User: The target is a DUF1488 domain-containing protein from Gammaproteobacteria.

Target sequence: MNQAILFNDDLHFNKQHDAWSFTGQVSGQKITIYFHSMQLKQLAEIDNYTKYDLEEITELWLEKNEPEDNEIHIEMR

Starting nanobody, numbered sequentially: EVQLLESGGGEVQPGGSLRLSCAASGFRNGYLEMSWYRQAPGKQREWVSVIFAGTSIDYAESVKGRFTISRDNAKNTLYLQMSSLRAEDTAVYYCAKLVYDPDIGYGYYWGQGTLVTVKP

The predicted pose of the binder on its target:
């Protein structure tokens, strides 16, 4: 199923979830995306090339998965 | 079709320099991590250097101060500048790229390698 997502420009580190986080919209629903990664957690900032890579990974994730409770949790190294 | 193409290998005298390139094409993602490995004849493949998220760089102790990893994001090309080359640097050098696949998760794609020979 094609789940087109429109990403907001709000990437930040979320301390409560211990993850880099951003949001997007799928069919008018706001979805929050969390990237859980020990290596990303070491970074003080994330550049635009890395941001676009996280967005593409989210799009790939949506090809096979559905958000739960308007959240997407992606585990990486 | 995804592709990693290494180039720049060759023969060089001790103390010489070479610049390796790895052009990446066809990937939907994978800016996050690219790295260099090498394999000398009869030895296990060993890690040389990594660049993560464009800014986090590390090197194997044996090459620190002599090798420099870099990446040109516009060309999606990884480089390894090698200086002060020694006989022990003789190896096939491989480019590796971490990618995400929605069916199997994270994995590495490997190039075919480029041979570096440091002659006496």
């Amino acid at each position: 199923m094609n789940q087109a997502i429109l990403f907001n420009d709000d990437l930040h580190f979320n301390k409560q979830h211990d993850a880099w986080s951003f949001t997007g919209q799928v069919s008018g629903q706001k979805i929050t995306i969390y990237f859980h990664s020990m290596q990303l957690k070491q970074l003080a900032e994330i550049d635009n090339y890395t941001k676009y890579d996280l967005e593409e990974i989210t799009e790939l994730w949506l090809e096979k998965n559905e958000p739960e409770d308007n959240e997407i949790h992606i585990e990486m190294r | 079709e995804v592709q990693l193409l290494e180039s720049g290998g060759g023969e060089v005298q001790p103390g010489g320099s070479l610049r390796l390139s790895c052009a990446a094409s066809g990937f939907r993602n994978g800016y996050l991590e690219m790295s260099w490995y090498r394999q000398a004849p009869g030895k296990q493949r060993e890690w040389v250097s990594v660049i993560f998220a464009g800014t986090s760089i590390d090197y194997a102790e044996s090459v620190k101060g002599r090798f420099t990893i870099s990446r040109d994001n516009a060309k999606n090309t990884l480089y390894l500048q090698m200086s002060s080359l020694r006989a022990e640097d003789t190896a096939v050098y491989y480019c590796a790229k971490l990618v995400y696949d929605p069916d199997i998760g994270y994995g590495y794609y490997w190039g075919q390698g480029t041979l570096v020979t440091v002659k006496p």

Reply: All structures and binding outcomes here are computed predictions, not experimental measurements.

User: What do Leu32Met, Phe52Ser and Pro102Tyr do to the nanobody?

Reply: This variant scores far below the start. Originally, Leu32 meets target Asp53, Leu54 and Met76, Phe52 covers target Gln39 and Leu40, and Pro102 rests against target Leu60 and Lys64. The variant cannot be placed reliably, and the three effects cannot be separated.

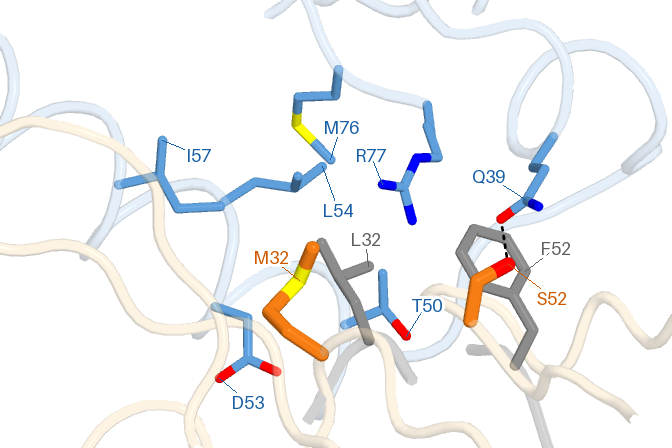
Leu32Met and Phe52Ser near target Gln39, Leu54 and Met76, with old side chains gray, new ones orange and target residues blue. Here and below, any dashes link polar atoms that lie close in one sampled model; the description keeps to bonds found in a majority of the models.

User: And Pro102Tyr alone?

Reply: It scores below the start, with no dependable binding position. Compact, rigid proline may shape CDR3 to fit target Leu60 and Lys64 better than bulky tyrosine can.

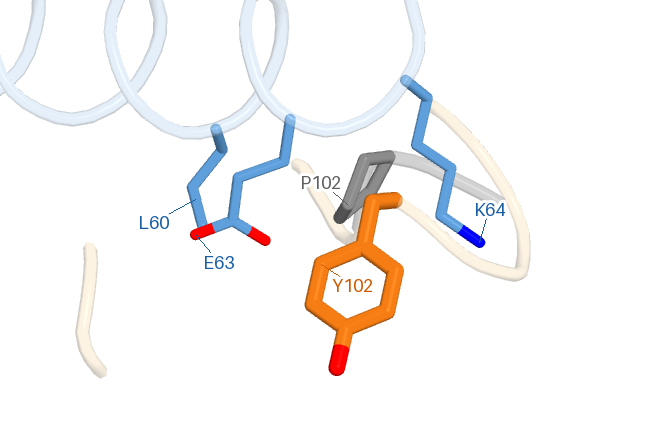
Pro102Tyr beside target Leu60, Glu63 and Lys64.

User: What about Phe52Leu in CDR2?

Reply: The modelled interface deteriorates. The ring lying against target Gln39 and Leu40 gives way to a smaller hydrophobic group, but the variant's placement is too uncertain to show why that hurts.

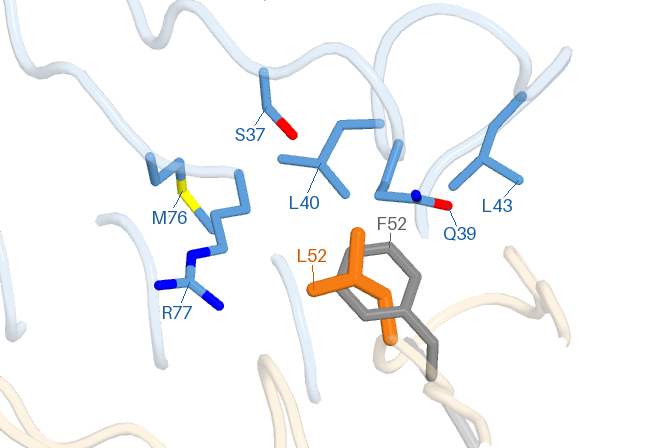
Phe52Leu beside target Gln39, Leu40 and Met76.

User: How do Leu32His, Glu33Tyr and Asp103Trp fare?

Reply: They score far below the start and yield no reliable pose. Binder Glu33 and Asp103 normally form salt bridges with target Arg77 and Lys64, respectively, so removing both charges plausibly contributes.

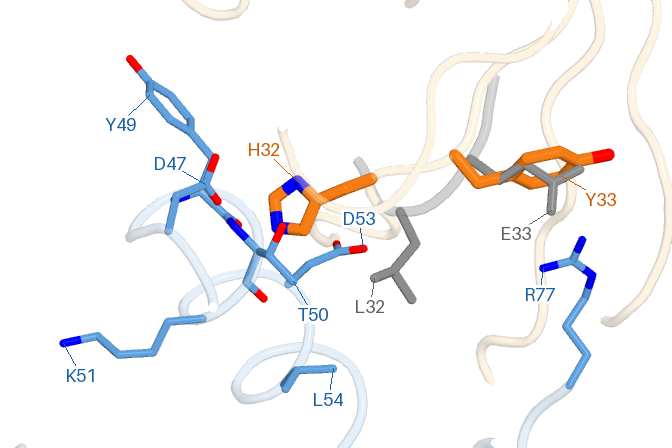
Leu32His and Glu33Tyr, laid onto the earlier pose, near target Asp53, Leu54 and Arg77.

User: What happens with Tyr106Met in CDR3?

Reply: The modelled interface improves, making this the running best. Both side chains contact target Met76, and binder Leu32 loses its contact with target Leu54, so the contacts don't explain the gain. Methionine may suit these nonpolar surroundings better than a hydroxyl-bearing ring.

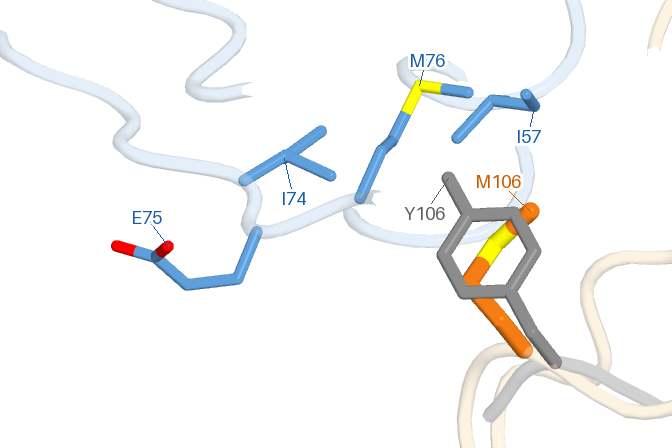
Tyr106Met near target Ile57, Ile74 and Met76.

User: Keeping Met106, what about Tyr31Leu, Phe52Tyr and Pro102Ala?

Reply: The variant scores far below the running best, its position unresolved. It removes a ring from beside target Tyr49, adds a hydroxyl near target Gln39 and Leu40, and gives up the proline against target Leu60. Any of these could matter.

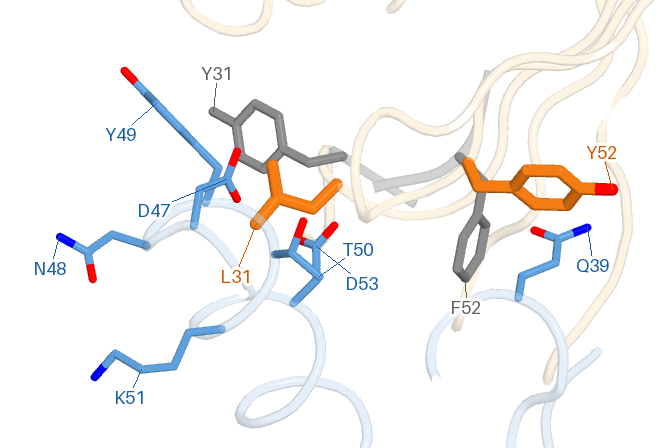
Phe52Tyr and Tyr31Leu, overlaid on the earlier pose, near target Gln39, Tyr49 and Asp53.

User: And Gly30Tyr, Phe52Thr and Tyr108Gln?

Reply: This scores about level with the running best, which stays. Binder position 30 keeps its backbone hydrogen bond to target Asp53, Thr52 retains target Gln39 but loses Leu40, and Gln108 lacks tyrosine's hydrogen bond to target Arg77. A new hydrogen bond from binder Glu33 to target Gln39 may compensate.

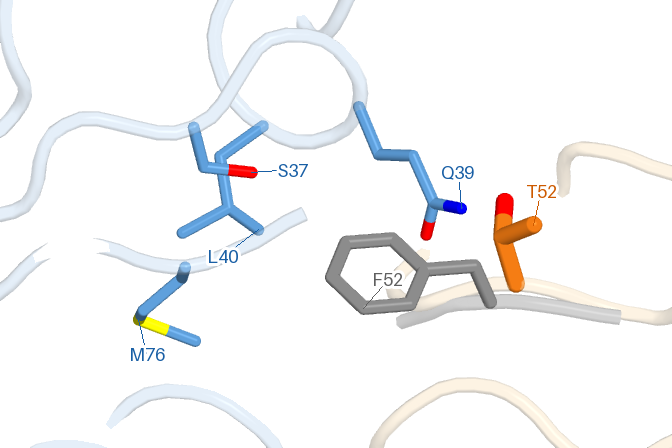
Phe52Thr beside target Gln39 and Leu40.

User: What does Asn29Tyr do in CDR1?

Reply: The modelled interface deteriorates. Either residue sits against target Asp53, and binder Glu33 gains a hydrogen bond to target Gln39, so the contacts leave the decline unexplained.

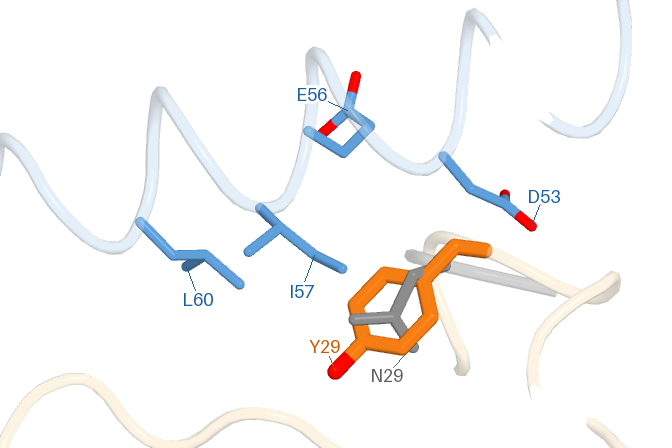
Asn29Tyr near target Asp53, Glu56 and Ile57.

User: How about Tyr31Gln, Ala53Leu and Tyr100Phe?

Reply: Together they score far below the running best, without a trustworthy pose. The original residues touch target Tyr49, Thr50 and the Ile57, Leu60 and Trp61 patch, respectively. Lost aromatic contact, crowding or the missing hydroxyl could each contribute.

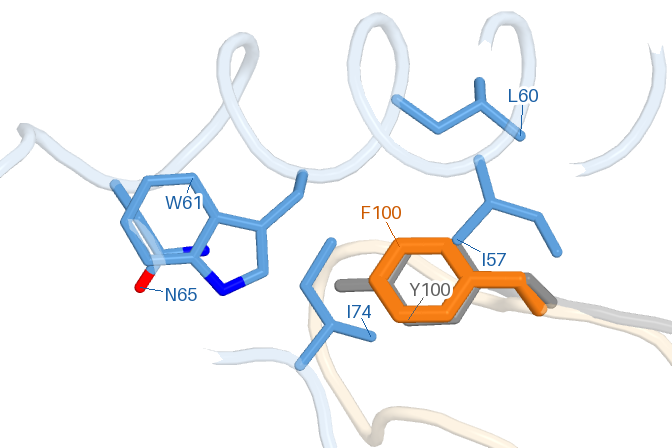
Tyr100Phe beside target Ile57, Leu60 and Trp61.

User: What comes of Asn29Phe, Ser56Asn and Met106Phe?

Reply: The modelled interface improves greatly, and all three replacements enter the running best. Binder position 29 shifts from target Asp53 to Tyr49, while Phe106 reaches target Ile57 and Ile74 as well as Met76. Binder Arg28 gains contact with target Tyr52, and position 56 still only grazes target Leu43. Broader hydrophobic contact probably helps, though no replacement can be credited alone.

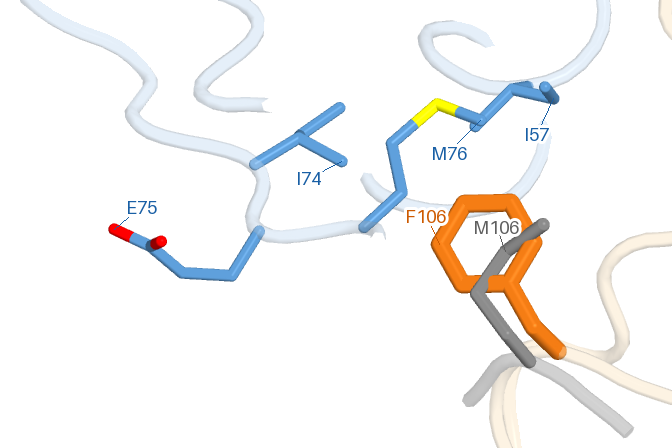
Met106Phe among target Ile57, Ile74 and Met76.

User: From there, what about Phe29Tyr, Tyr31Gly and Asn56Leu?

Reply: The result is essentially a tie, so the running best stands. Binder Gly31 loses target Tyr49 and the backbone hydrogen bond to Asp53, while Tyr29 moves to target Tyr52. Possibly offsetting this, binder Leu56 meets target Gln42 and Leu43, and binder Lys97 forms a salt bridge with target Asp53.

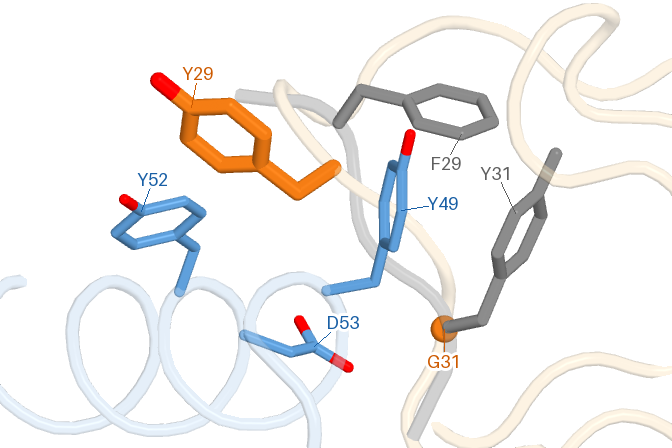
Tyr31Gly and Phe29Tyr near target Tyr49, Tyr52 and Asp53.

User: And Tyr31Ile by itself?

Reply: It scores below the running best. Tyrosine lies against target Tyr49 and makes a backbone hydrogen bond to Asp53, whereas isoleucine only brushes them. Binder Arg28 also loses target Tyr52. The losses resemble those with glycine, apparently without the compensation.

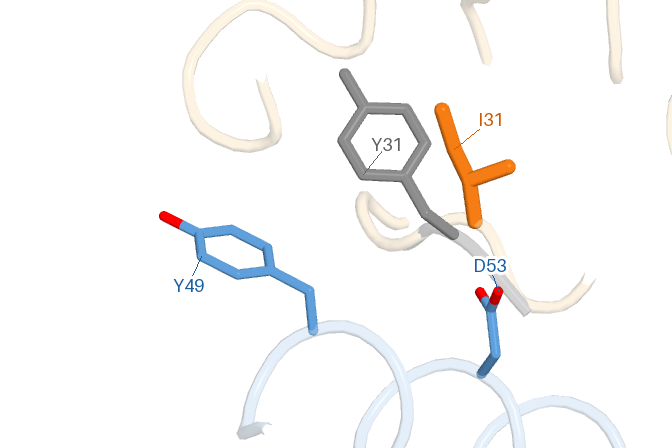
Tyr31Ile beside target Tyr49 and Asp53.

User: What do Leu32Arg, Glu33Asp and Asp103Lys give?

Reply: The modelled interface deteriorates sharply, leaving no clear pose. Plausible causes are a charge beside nonpolar target Leu54 and Met76, a shorter reach toward target Arg77, and repulsion from target Lys64.

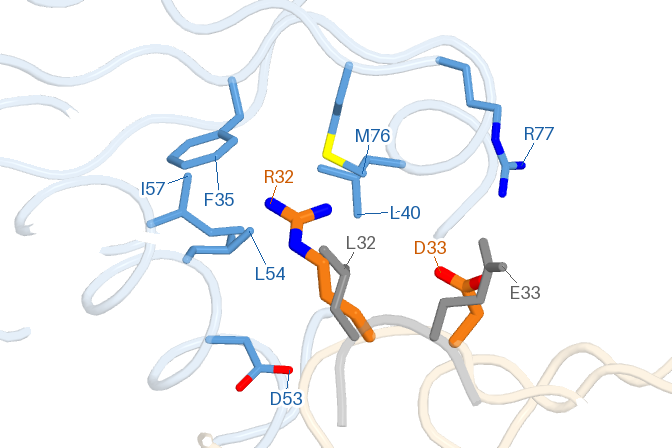
Leu32Arg and Glu33Asp, superimposed on the earlier pose, near target Leu54, Met76 and Arg77.

User: How about Phe52Tyr, Ile57Ala and Phe106Arg?

Reply: This variant scores far below the running best and cannot be positioned with confidence. The binder's own Ile57 has no steady target contact, but both phenylalanines touch target Met76. Adding a hydroxyl and a charge around that nonpolar side chain may be costly.

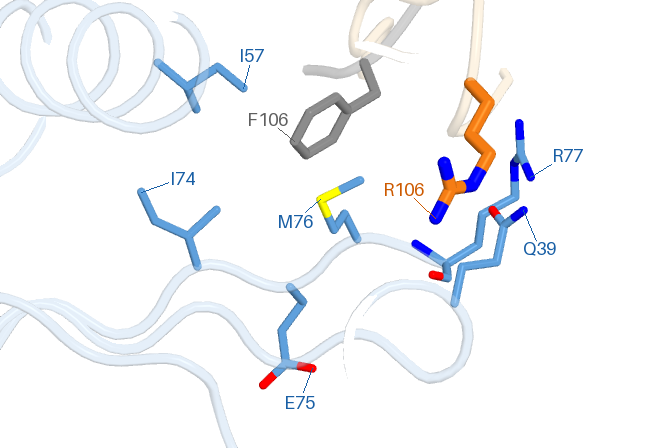
Phe106Arg, laid onto the earlier pose, near target Ile57, Ile74 and Met76.

User: What does Tyr100Val do in CDR3?

Reply: On its own it scores far below the running best, with no credible placement. Tyrosine spans target Ile57, Leu60 and Trp61 along a helix, and valine is probably too short to cover them.

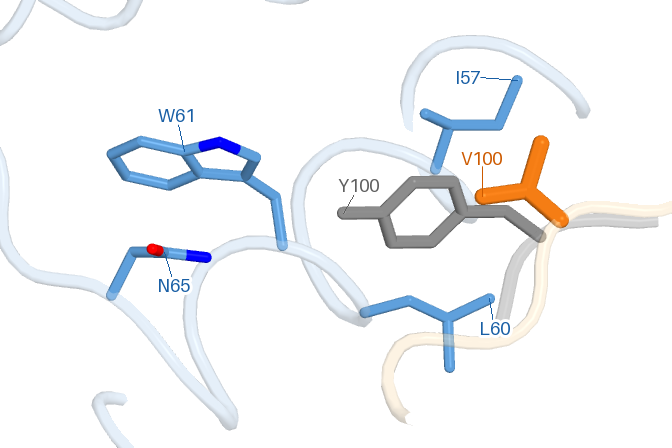
Tyr100Val beside target Ile57, Leu60 and Trp61.

User: And Arg28Lys, Phe29Ser and Phe106Tyr?

Reply: The modelled interface deteriorates greatly. Binder Lys28 trades target Tyr52 for Glu56, and Ser29 swaps ring contact for hydrogen bonds to target Asp53 and the Tyr49 backbone. Binder Tyr106 keeps target Met76 but loses Ile57 and Ile74. The new polar contacts seem not to repay the lost hydrophobic ones.

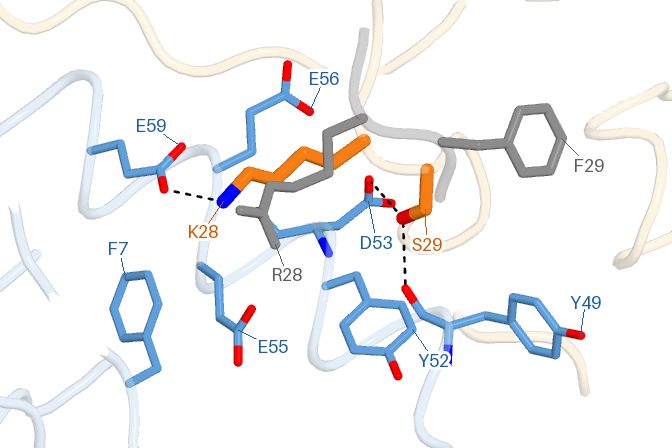
Arg28Lys and Phe29Ser near target Tyr49, Tyr52, Asp53 and Glu56.

User: What about Leu32Lys, Glu33Gln and Tyr100Trp?

Reply: They score far below the running best, and the pose is uncertain. A charge near target Leu54, a lost salt bridge to target Arg77 and a larger ring against target Trp61 are all possible causes.

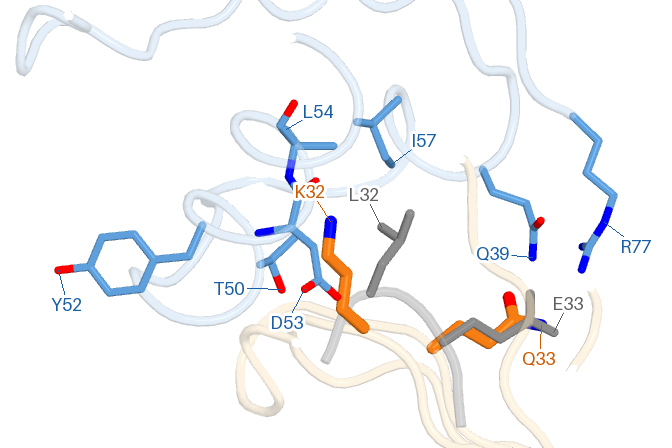
Leu32Lys and Glu33Gln, overlaid on the earlier pose, near target Asp53, Leu54 and Arg77.

User: Which design ranks highest, and what does this target want from a binder?

Reply: The variant carrying Asn29Phe, Ser56Asn and Tyr106Phe relative to the start. It scores far above the start, with a moderately confident predicted interface.

Its sequence: EVQLLESGGGEVQPGGSLRLSCAASGFRFGYLEMSWYRQAPGKQREWVSVIFAGTNIDYAESVKGRFTISRDNAKNTLYLQMSSLRAEDTAVYYCAKLVYDPDIGFGYYWGQGTLVTVKP

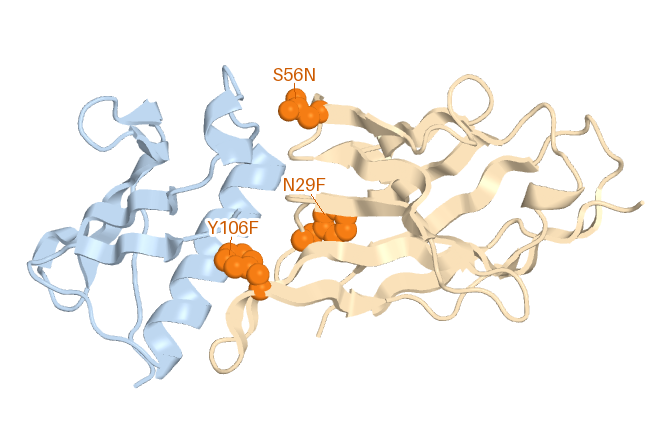
The final complex, with the target pale blue, the binder pale orange and side chains that differ from the start as orange spheres.

The predictions favor hydrophobic coverage by CDR3: Tyr100 across target Ile57, Leu60 and Trp61, Pro102 against target Leu60 and Lys64, and a nonpolar residue at 106, where phenylalanine reaches target Ile57, Ile74 and Met76. In CDR1, they favor Phe29 and Tyr31 against target Tyr49, Leu32 beside target Leu54, and backbone hydrogen bonds to target Asp53. Binder Phe52 covers target Gln39 and Leu40, while acidic Glu33 and Asp103 pair with target Arg77 and Lys64.

Single replacements argue against tyrosine at binder positions 29, 102 and 106, isoleucine at 31, leucine at 52 and especially valine at 100, although Gly31 and Thr52 are tolerated alongside other changes. Charges at binder positions 32 or 106 and loss of the salt bridges also look unfavorable, but that evidence comes only from combined replacements.